# Side-chain replacements in a minibinder for a ferredoxin domain

Target, a (2Fe-2S) ferredoxin domain-containing protein from Bacillota: MLVIKVCVGSSCHLRGAYGVINKIKDLLAKKELEGKVKLEACFCQNNCHEAVNITVGDEVVSGVTPDNVVQRLAVYLQEIE

Starting minibinder, 92 residues: SPSNEGYISELAAALGMSFGEFMERVLNAESEEELAEIAEEVEENAPPEVLEPELIEMMLEILELAPEEFREEAEAMKRFSEILLERRRRKQ

Computed backbone of the complex, before any changes:
Amino acid sequence: MLVIKVCVGSSCHLRGAYGVINKIKDLLAKKELEGKVKLEACFCQNNCHEAVNITVGDEVVSGVTPDNVVQRLAVYLQEIE
Amino acid sequence: SPSNEGYISELAAALGMSFGEFMERVLNAESEEELAEIAEEVEENAPPEVLEPELIEMMLEILELAPEEFREEAEAMKRFSEILLERRRRKQ
Repeated sequence: MLVIKVCVGSSCHLRGAYGVINKIKDLLAKKELEGKVKLEACFCQNNCHEAVNITVGDEVVSGVTPDNVVQRLAVYLQEIE
Repeated sequence: SPSNEGYISELAAALGMSFGEFMERVLNAESEEELAEIAEEVEENAPPEVLEPELIEMMLEILELAPEEFREEAEAMKRFSEILLERRRRKQ
């Protein structure tokens, strides 16, 4: 089971985190990976000076946006498809 | 050195509370009327941008992704956020 955590920021970052989450949900549905990947939100680790951070298993992936998340996740998801 | 702890902490700050104090207040509310009183205090003190209905809606969806160890807090926050959202929609 791969766990992807999306850090939900303050109000100034919430829209970006929401967009990232929805892109991940769409990607997992398209690849039929919802049974192999658990998507979670983290509510306690945000600051306004950083782009959206996610973790994929044990790795932190910084600078994630709705526009780049599919590409940034490709290597991790190819391993479990 | 995080400068803030997320959206919930911004709501708590409107009441002069820590995240934990705010969460306890929301968890211990015994009725929707008590939650509405908390929501009114938040509305009176929070910056307008954190009270936009769209942000509250996003937060409600995100709370569905809370990890199991945060489930009780997430459920309480969902009840609170729904009341806050209803109040904001009536005023907008």

The target's site spans a helical face (L14, R15, Y18, I21, K25), a strand (L39 to C42) and loops (V8 to S11, and F43). The binder initially meets it mainly through helices 1 and 4.

All structures and binding outcomes here are computed, not measured in a laboratory. Each design modifies the incumbent, the best design so far, and is compared with it.

## E61→V

Problem: Does E61→V improve binding, or is it a liability?

Solution: It is a predicted liability. E61, in binder helix 4, lies against target Y18 and hydrogen-bonds to it. Valine keeps the contact but has no polar group for the bond, a likely cause. Binder M59 and F70 also lose touch with target F43.

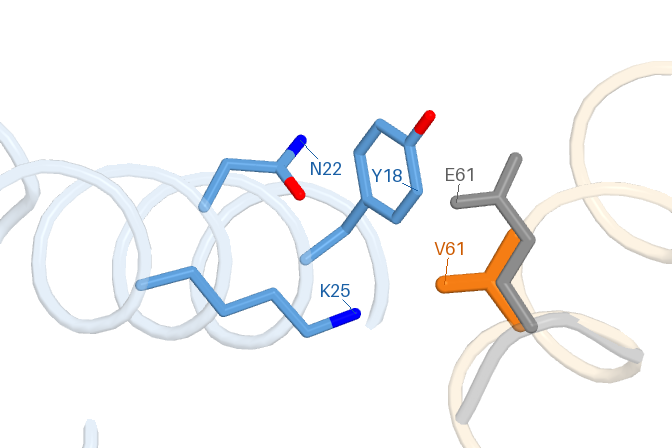
E61→V near target Y18, N22 and K25, with the old side chain gray, the new one orange and target residues blue. Each close-up shows one of several predicted models, with close polar atoms joined by dashes; some don't hold up in repeat predictions, and the text doesn't count them.

## N4→L/V50→I

Problem: N4→L/V50→I: keep or toss, binding-wise?

Solution: Toss; predicted binding worsens. Both loop positions start with only glancing contacts. Leucine now reaches target F43 and isoleucine target S11, but binder I62 leaves target Y18. Added peripheral contact may not repay a loss at the centre.

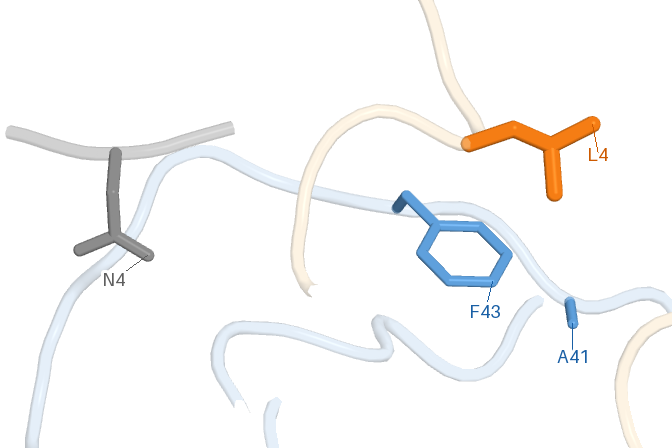
N4→L near target A41 and F43, with the old binder laid onto the new pose.

## I62→Y/F70→L

Problem: Does I62→Y/F70→L disrupt association with the target?

Solution: Yes, severely, in the prediction, which finds no reliable arrangement for the complex. I62, in helix 4, nestles among target V8, Y18, I21 and F43, and the binder's loop residue F70 also meets F43. Tyrosine may fit that largely nonpolar hollow poorly, though either replacement could be responsible.

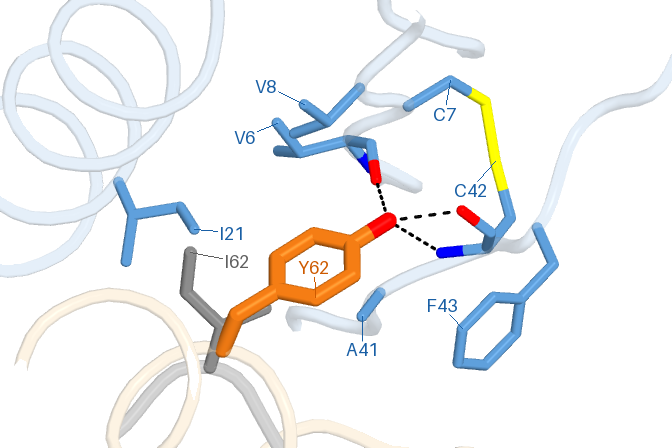
I62→Y among target V8, I21, A41 and F43.

## E37→A/M58→Q

Problem: In which direction does E37→A/M58→Q push binding?

Solution: Downward, as modelled. Position 37, in helix 3, has no lasting target contact either way. In helix 4, M58 lies across target R15 and Y18, whereas glutamine keeps only Y18. Binder M59 and I62 gain target L14, but E52 and E54 lose their salt bridges to R15, which may explain the decline.

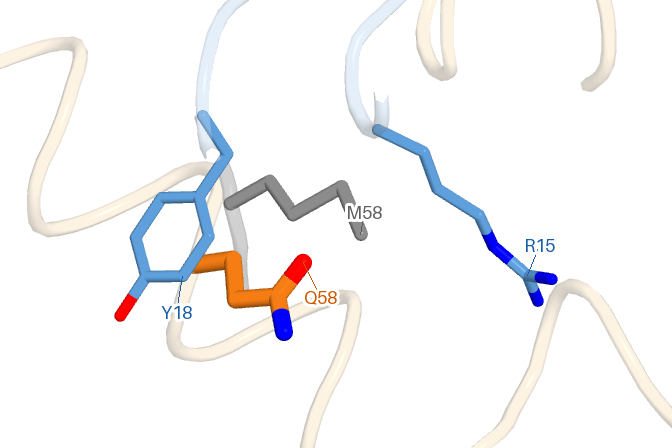
M58→Q beside target R15 and Y18.

## L63→P

Problem: Is the L63→P variant worth synthesizing if my goal is tighter binding?

Solution: No, it is expected to bind far worse. L63 rests against target F43, and with proline the binder's placement becomes uncertain. Lacking a backbone NH, proline probably distorts helix 4, which carries much of the interface.

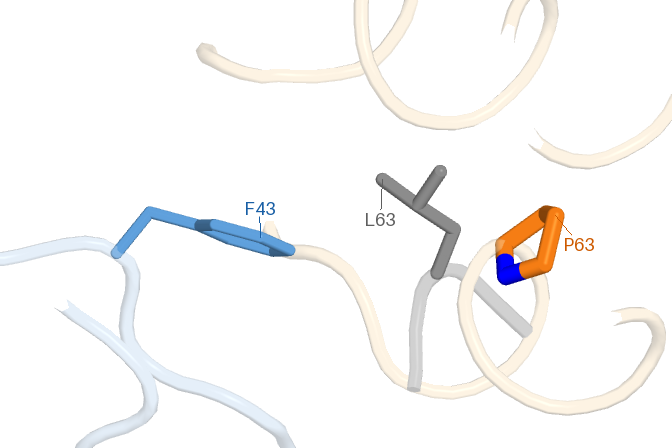
L63→P next to target F43.

## S3→L/I62→L

Problem: Does S3→L/I62→L help binding or hinder it?

Solution: It hinders predicted binding, and no dependable docking emerges. S3, in a loop, has no persistent target contact, so suspicion falls on position 62 without proof. Leucine is as hydrophobic as isoleucine but branches differently, suggesting that shape matters near target V8, Y18 and I21.

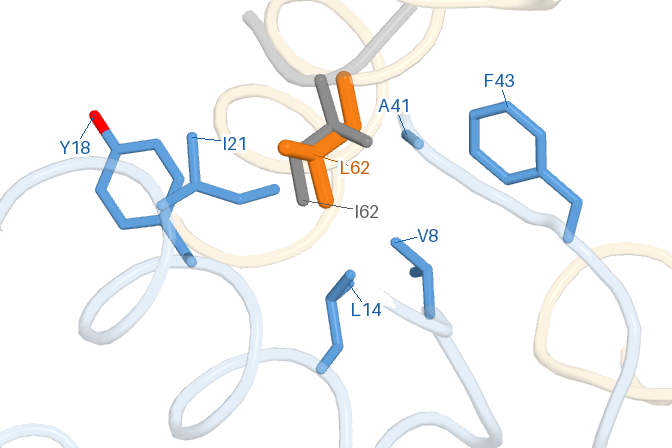
I62→L among target V8, L14, Y18, I21, A41 and F43.

## M17→L/P67→S

Problem: For binding, is M17→L/P67→S one to keep or toss?

Solution: Keep; computed binding improves, and this becomes the incumbent. Loop position 17 stays clear of the target. P67, also in a loop, only brushes target E40 and A41, while serine settles against E40 and forms a backbone-to-backbone hydrogen bond with A41. Removing proline frees an NH and loosens the backbone, plausibly allowing this pairing, although neither replacement is tested alone.

The binder also shifts. Its F19 gains target S10 and Q45, and M59 gains L14, while its Y7 and E10 give up contacts around target S10 and S11.

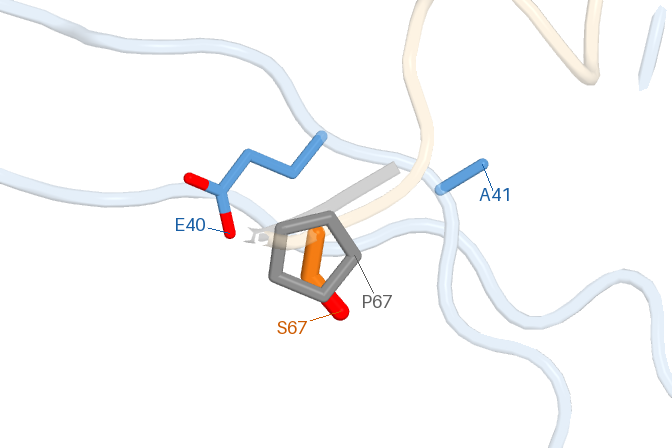
P67→S alongside target E40 and A41.

## S3→Q/Y7→F

Problem: Does S3→Q/Y7→F disrupt association?

Solution: No, predicted association is essentially unaffected, and the incumbent stays. Position 3 loses only a faint touch on target H13. In helix 1, phenylalanine covers target L14 as tyrosine does, so the hydroxyl appears dispensable.

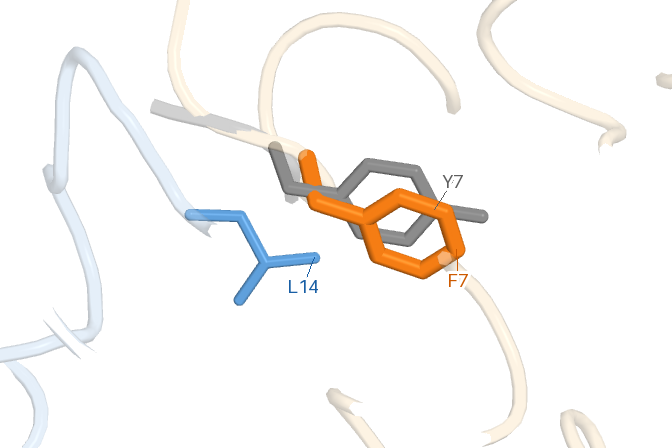
Y7→F beside target L14.

## L55→R

Problem: Which way does L55→R push binding?

Solution: Downward, by prediction. L55, in helix 4, sits against target L14 and R15, whereas arginine merely grazes L14. A positive charge probably suits neither the nonpolar leucine nor the like-charged R15.

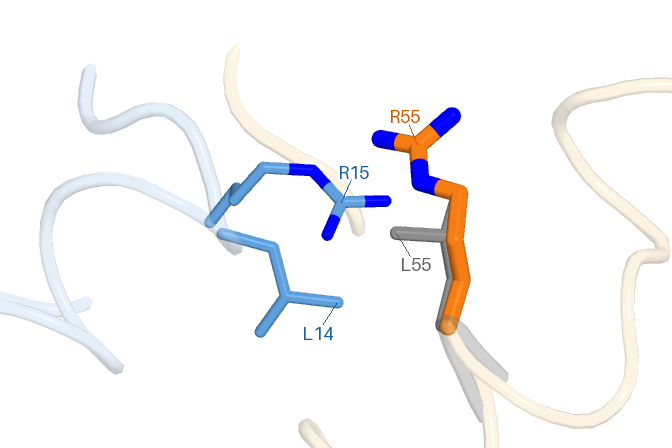
L55→R near target L14 and R15.

## F19→L/F70→N

Problem: Is F19→L/F70→N worth synthesizing for tighter binding?

Solution: No, it is predicted to bind worse. In helix 2, leucine retains F19's contact with target S10 but loses Q45. At 70, asparagine keeps target F43 and hydrogen-bonds to its backbone, but loses C42. The new bond may not compensate for the lost aromatic surface.

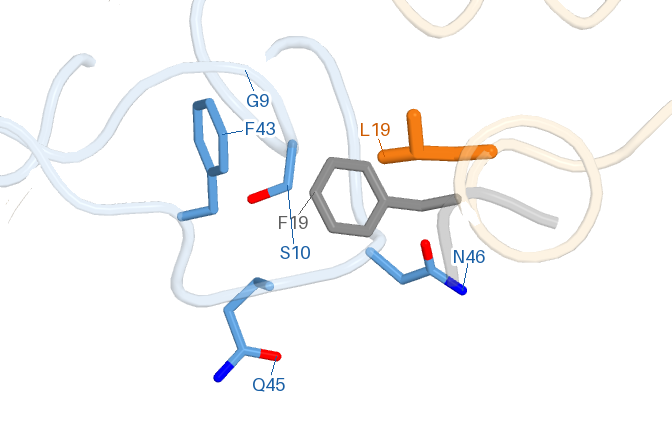
F19→L near target G9, S10, F43, Q45 and N46.

## Y7→F/I62→A

Problem: Is Y7→F/I62→A an improvement or a liability?

Solution: It is a large predicted liability. F7 keeps target L14 and adds a backbone hydrogen bond with G9. A62 touches target F43 but abandons V8, Y18 and I21, and binder F19, L65 and F70 also lose contacts. Since Y7→F is tolerated alongside S3→Q, the likelier cause is alanine leaving the hollow unfilled.

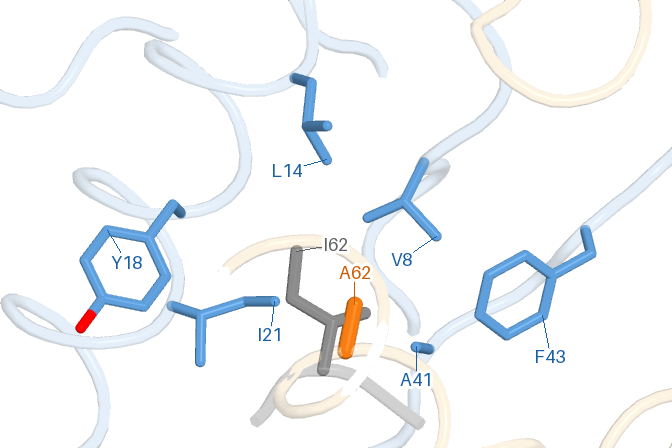
I62→A among target V8, L14, Y18, I21, A41 and F43.

## I8→V/E54→A

Problem: I8→V/E54→A: keep or toss?

Solution: Toss; modelled binding worsens. In helix 1, valine loses I8's marginal contact with target F43. In helix 4, alanine removes E54's salt bridge to target R15, plausibly the greater cost. Binder M59 picks up F43, while L65 loses target K25.

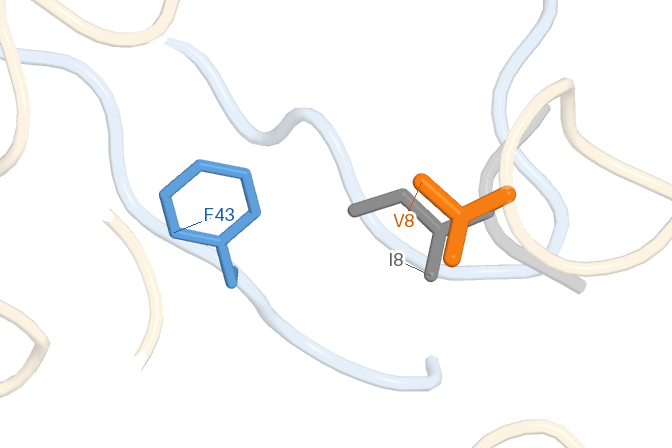
I8→V near target F43.

## A66→M

Problem: Does A66→M disrupt the binder's association with the target?

Solution: No, association is predicted to improve, making this the incumbent. In the loop after helix 4, alanine scarcely reaches target A41 and F43. Methionine lies against A41, C42 and F43, its long, flexible side chain apparently filling vacant nonpolar space.

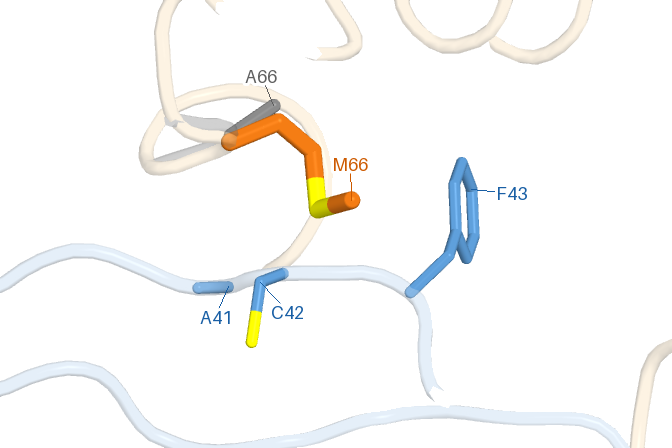
A66→M against target A41, C42 and F43.

## Y7→W/M58→Q

Problem: In which direction does Y7→W/M58→Q push binding?

Solution: Nowhere; predicted binding stays about level, and the incumbent remains. Tryptophan preserves the contact with target L14. Glutamine keeps target Y18 but loses L14 and R15, while binder E69 gains a salt bridge to target K5. Unlike in E37→A/M58→Q, no salt bridge to R15 is lost, so glutamine's cost may depend on its surroundings.

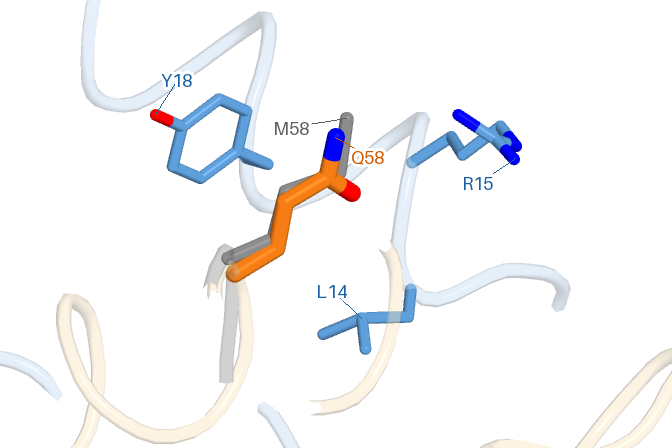
M58→Q beside target L14, R15 and Y18.

## M58→F

Problem: If I want tighter binding, should I synthesize M58→F?

Solution: No, its computed binding is far worse. Phenylalanine touches target L14, R15 and Y18 just as methionine does, so the contacts do not explain the drop. A rigid ring may fit badly where flexible chains can adapt.

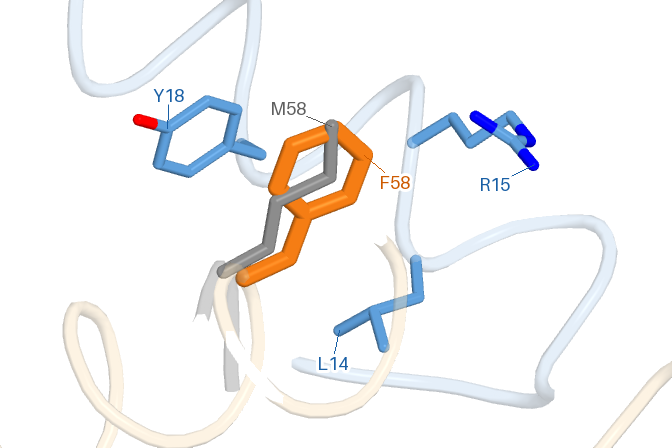
M58→F against target L14, R15 and Y18.

## F19→Y/A74→G

Problem: Does F19→Y/A74→G improve binding, or is it a liability?

Solution: It improves predicted binding and becomes the incumbent. F19 here contacts only target S10, whereas tyrosine also reaches G9 and Q45. Position 74, in helix 5, skims target F43 either way, and binder Y7 gains a backbone hydrogen bond with target C12. A hydroxyl-tipped ring may suit these polar loops, but glycine could share the credit.

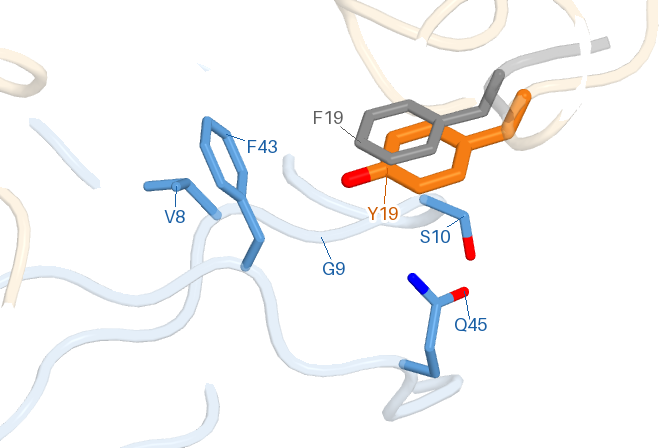
F19→Y near target V8, G9, S10, F43 and Q45.

## The resulting binder

The best design carries M17→L/F19→Y/A66→M/P67→S/A74→G. It is predicted to bind far better than the start, with a confidently modelled interface.

Its sequence: SPSNEGYISELAAALGLSYGEFMERVLNAESEEELAEIAEEVEENAPPEVLEPELIEMMLEILELMSEEFREEGEAMKRFSEILLERRRRKQ

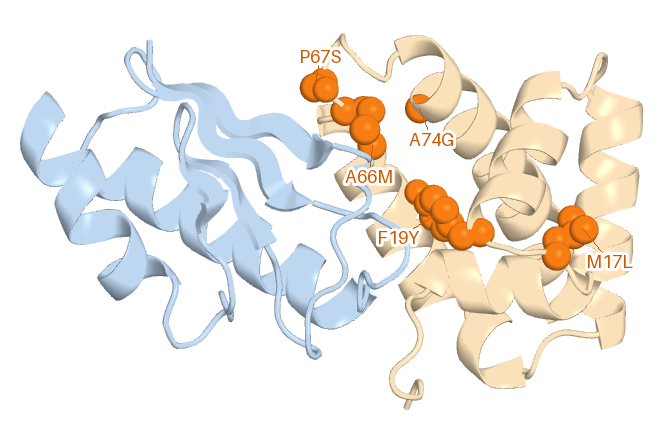
The final complex, with the target pale blue, the binder pale orange and side chains that differ from the start as orange spheres.

## What this target wants

Against the target's helical face, the predictions favor an intact binder helix 4: isoleucine at 62 among target V8, Y18 and I21, leucine at 55, and a flexible chain such as methionine at 58. Glutamates flank this core, with E54 pairing with target R15 and E61 hydrogen-bonding to target Y18.

Along the target's strand, they favor backbone hydrogen bonds from binder L65 and S67 to A41, and nonpolar cover for target F43 from binder L63, M66 and F70. Near the target's G9 to L14 stretch, they favor tyrosine at binder position 19 and accept each aromatic ring tried at 7.

They disfavor proline at 63, arginine at 55, phenylalanine at 58 and valine at 61. Replacing I62 or removing the charge at 54 also looks costly, though that evidence comes only from paired replacements.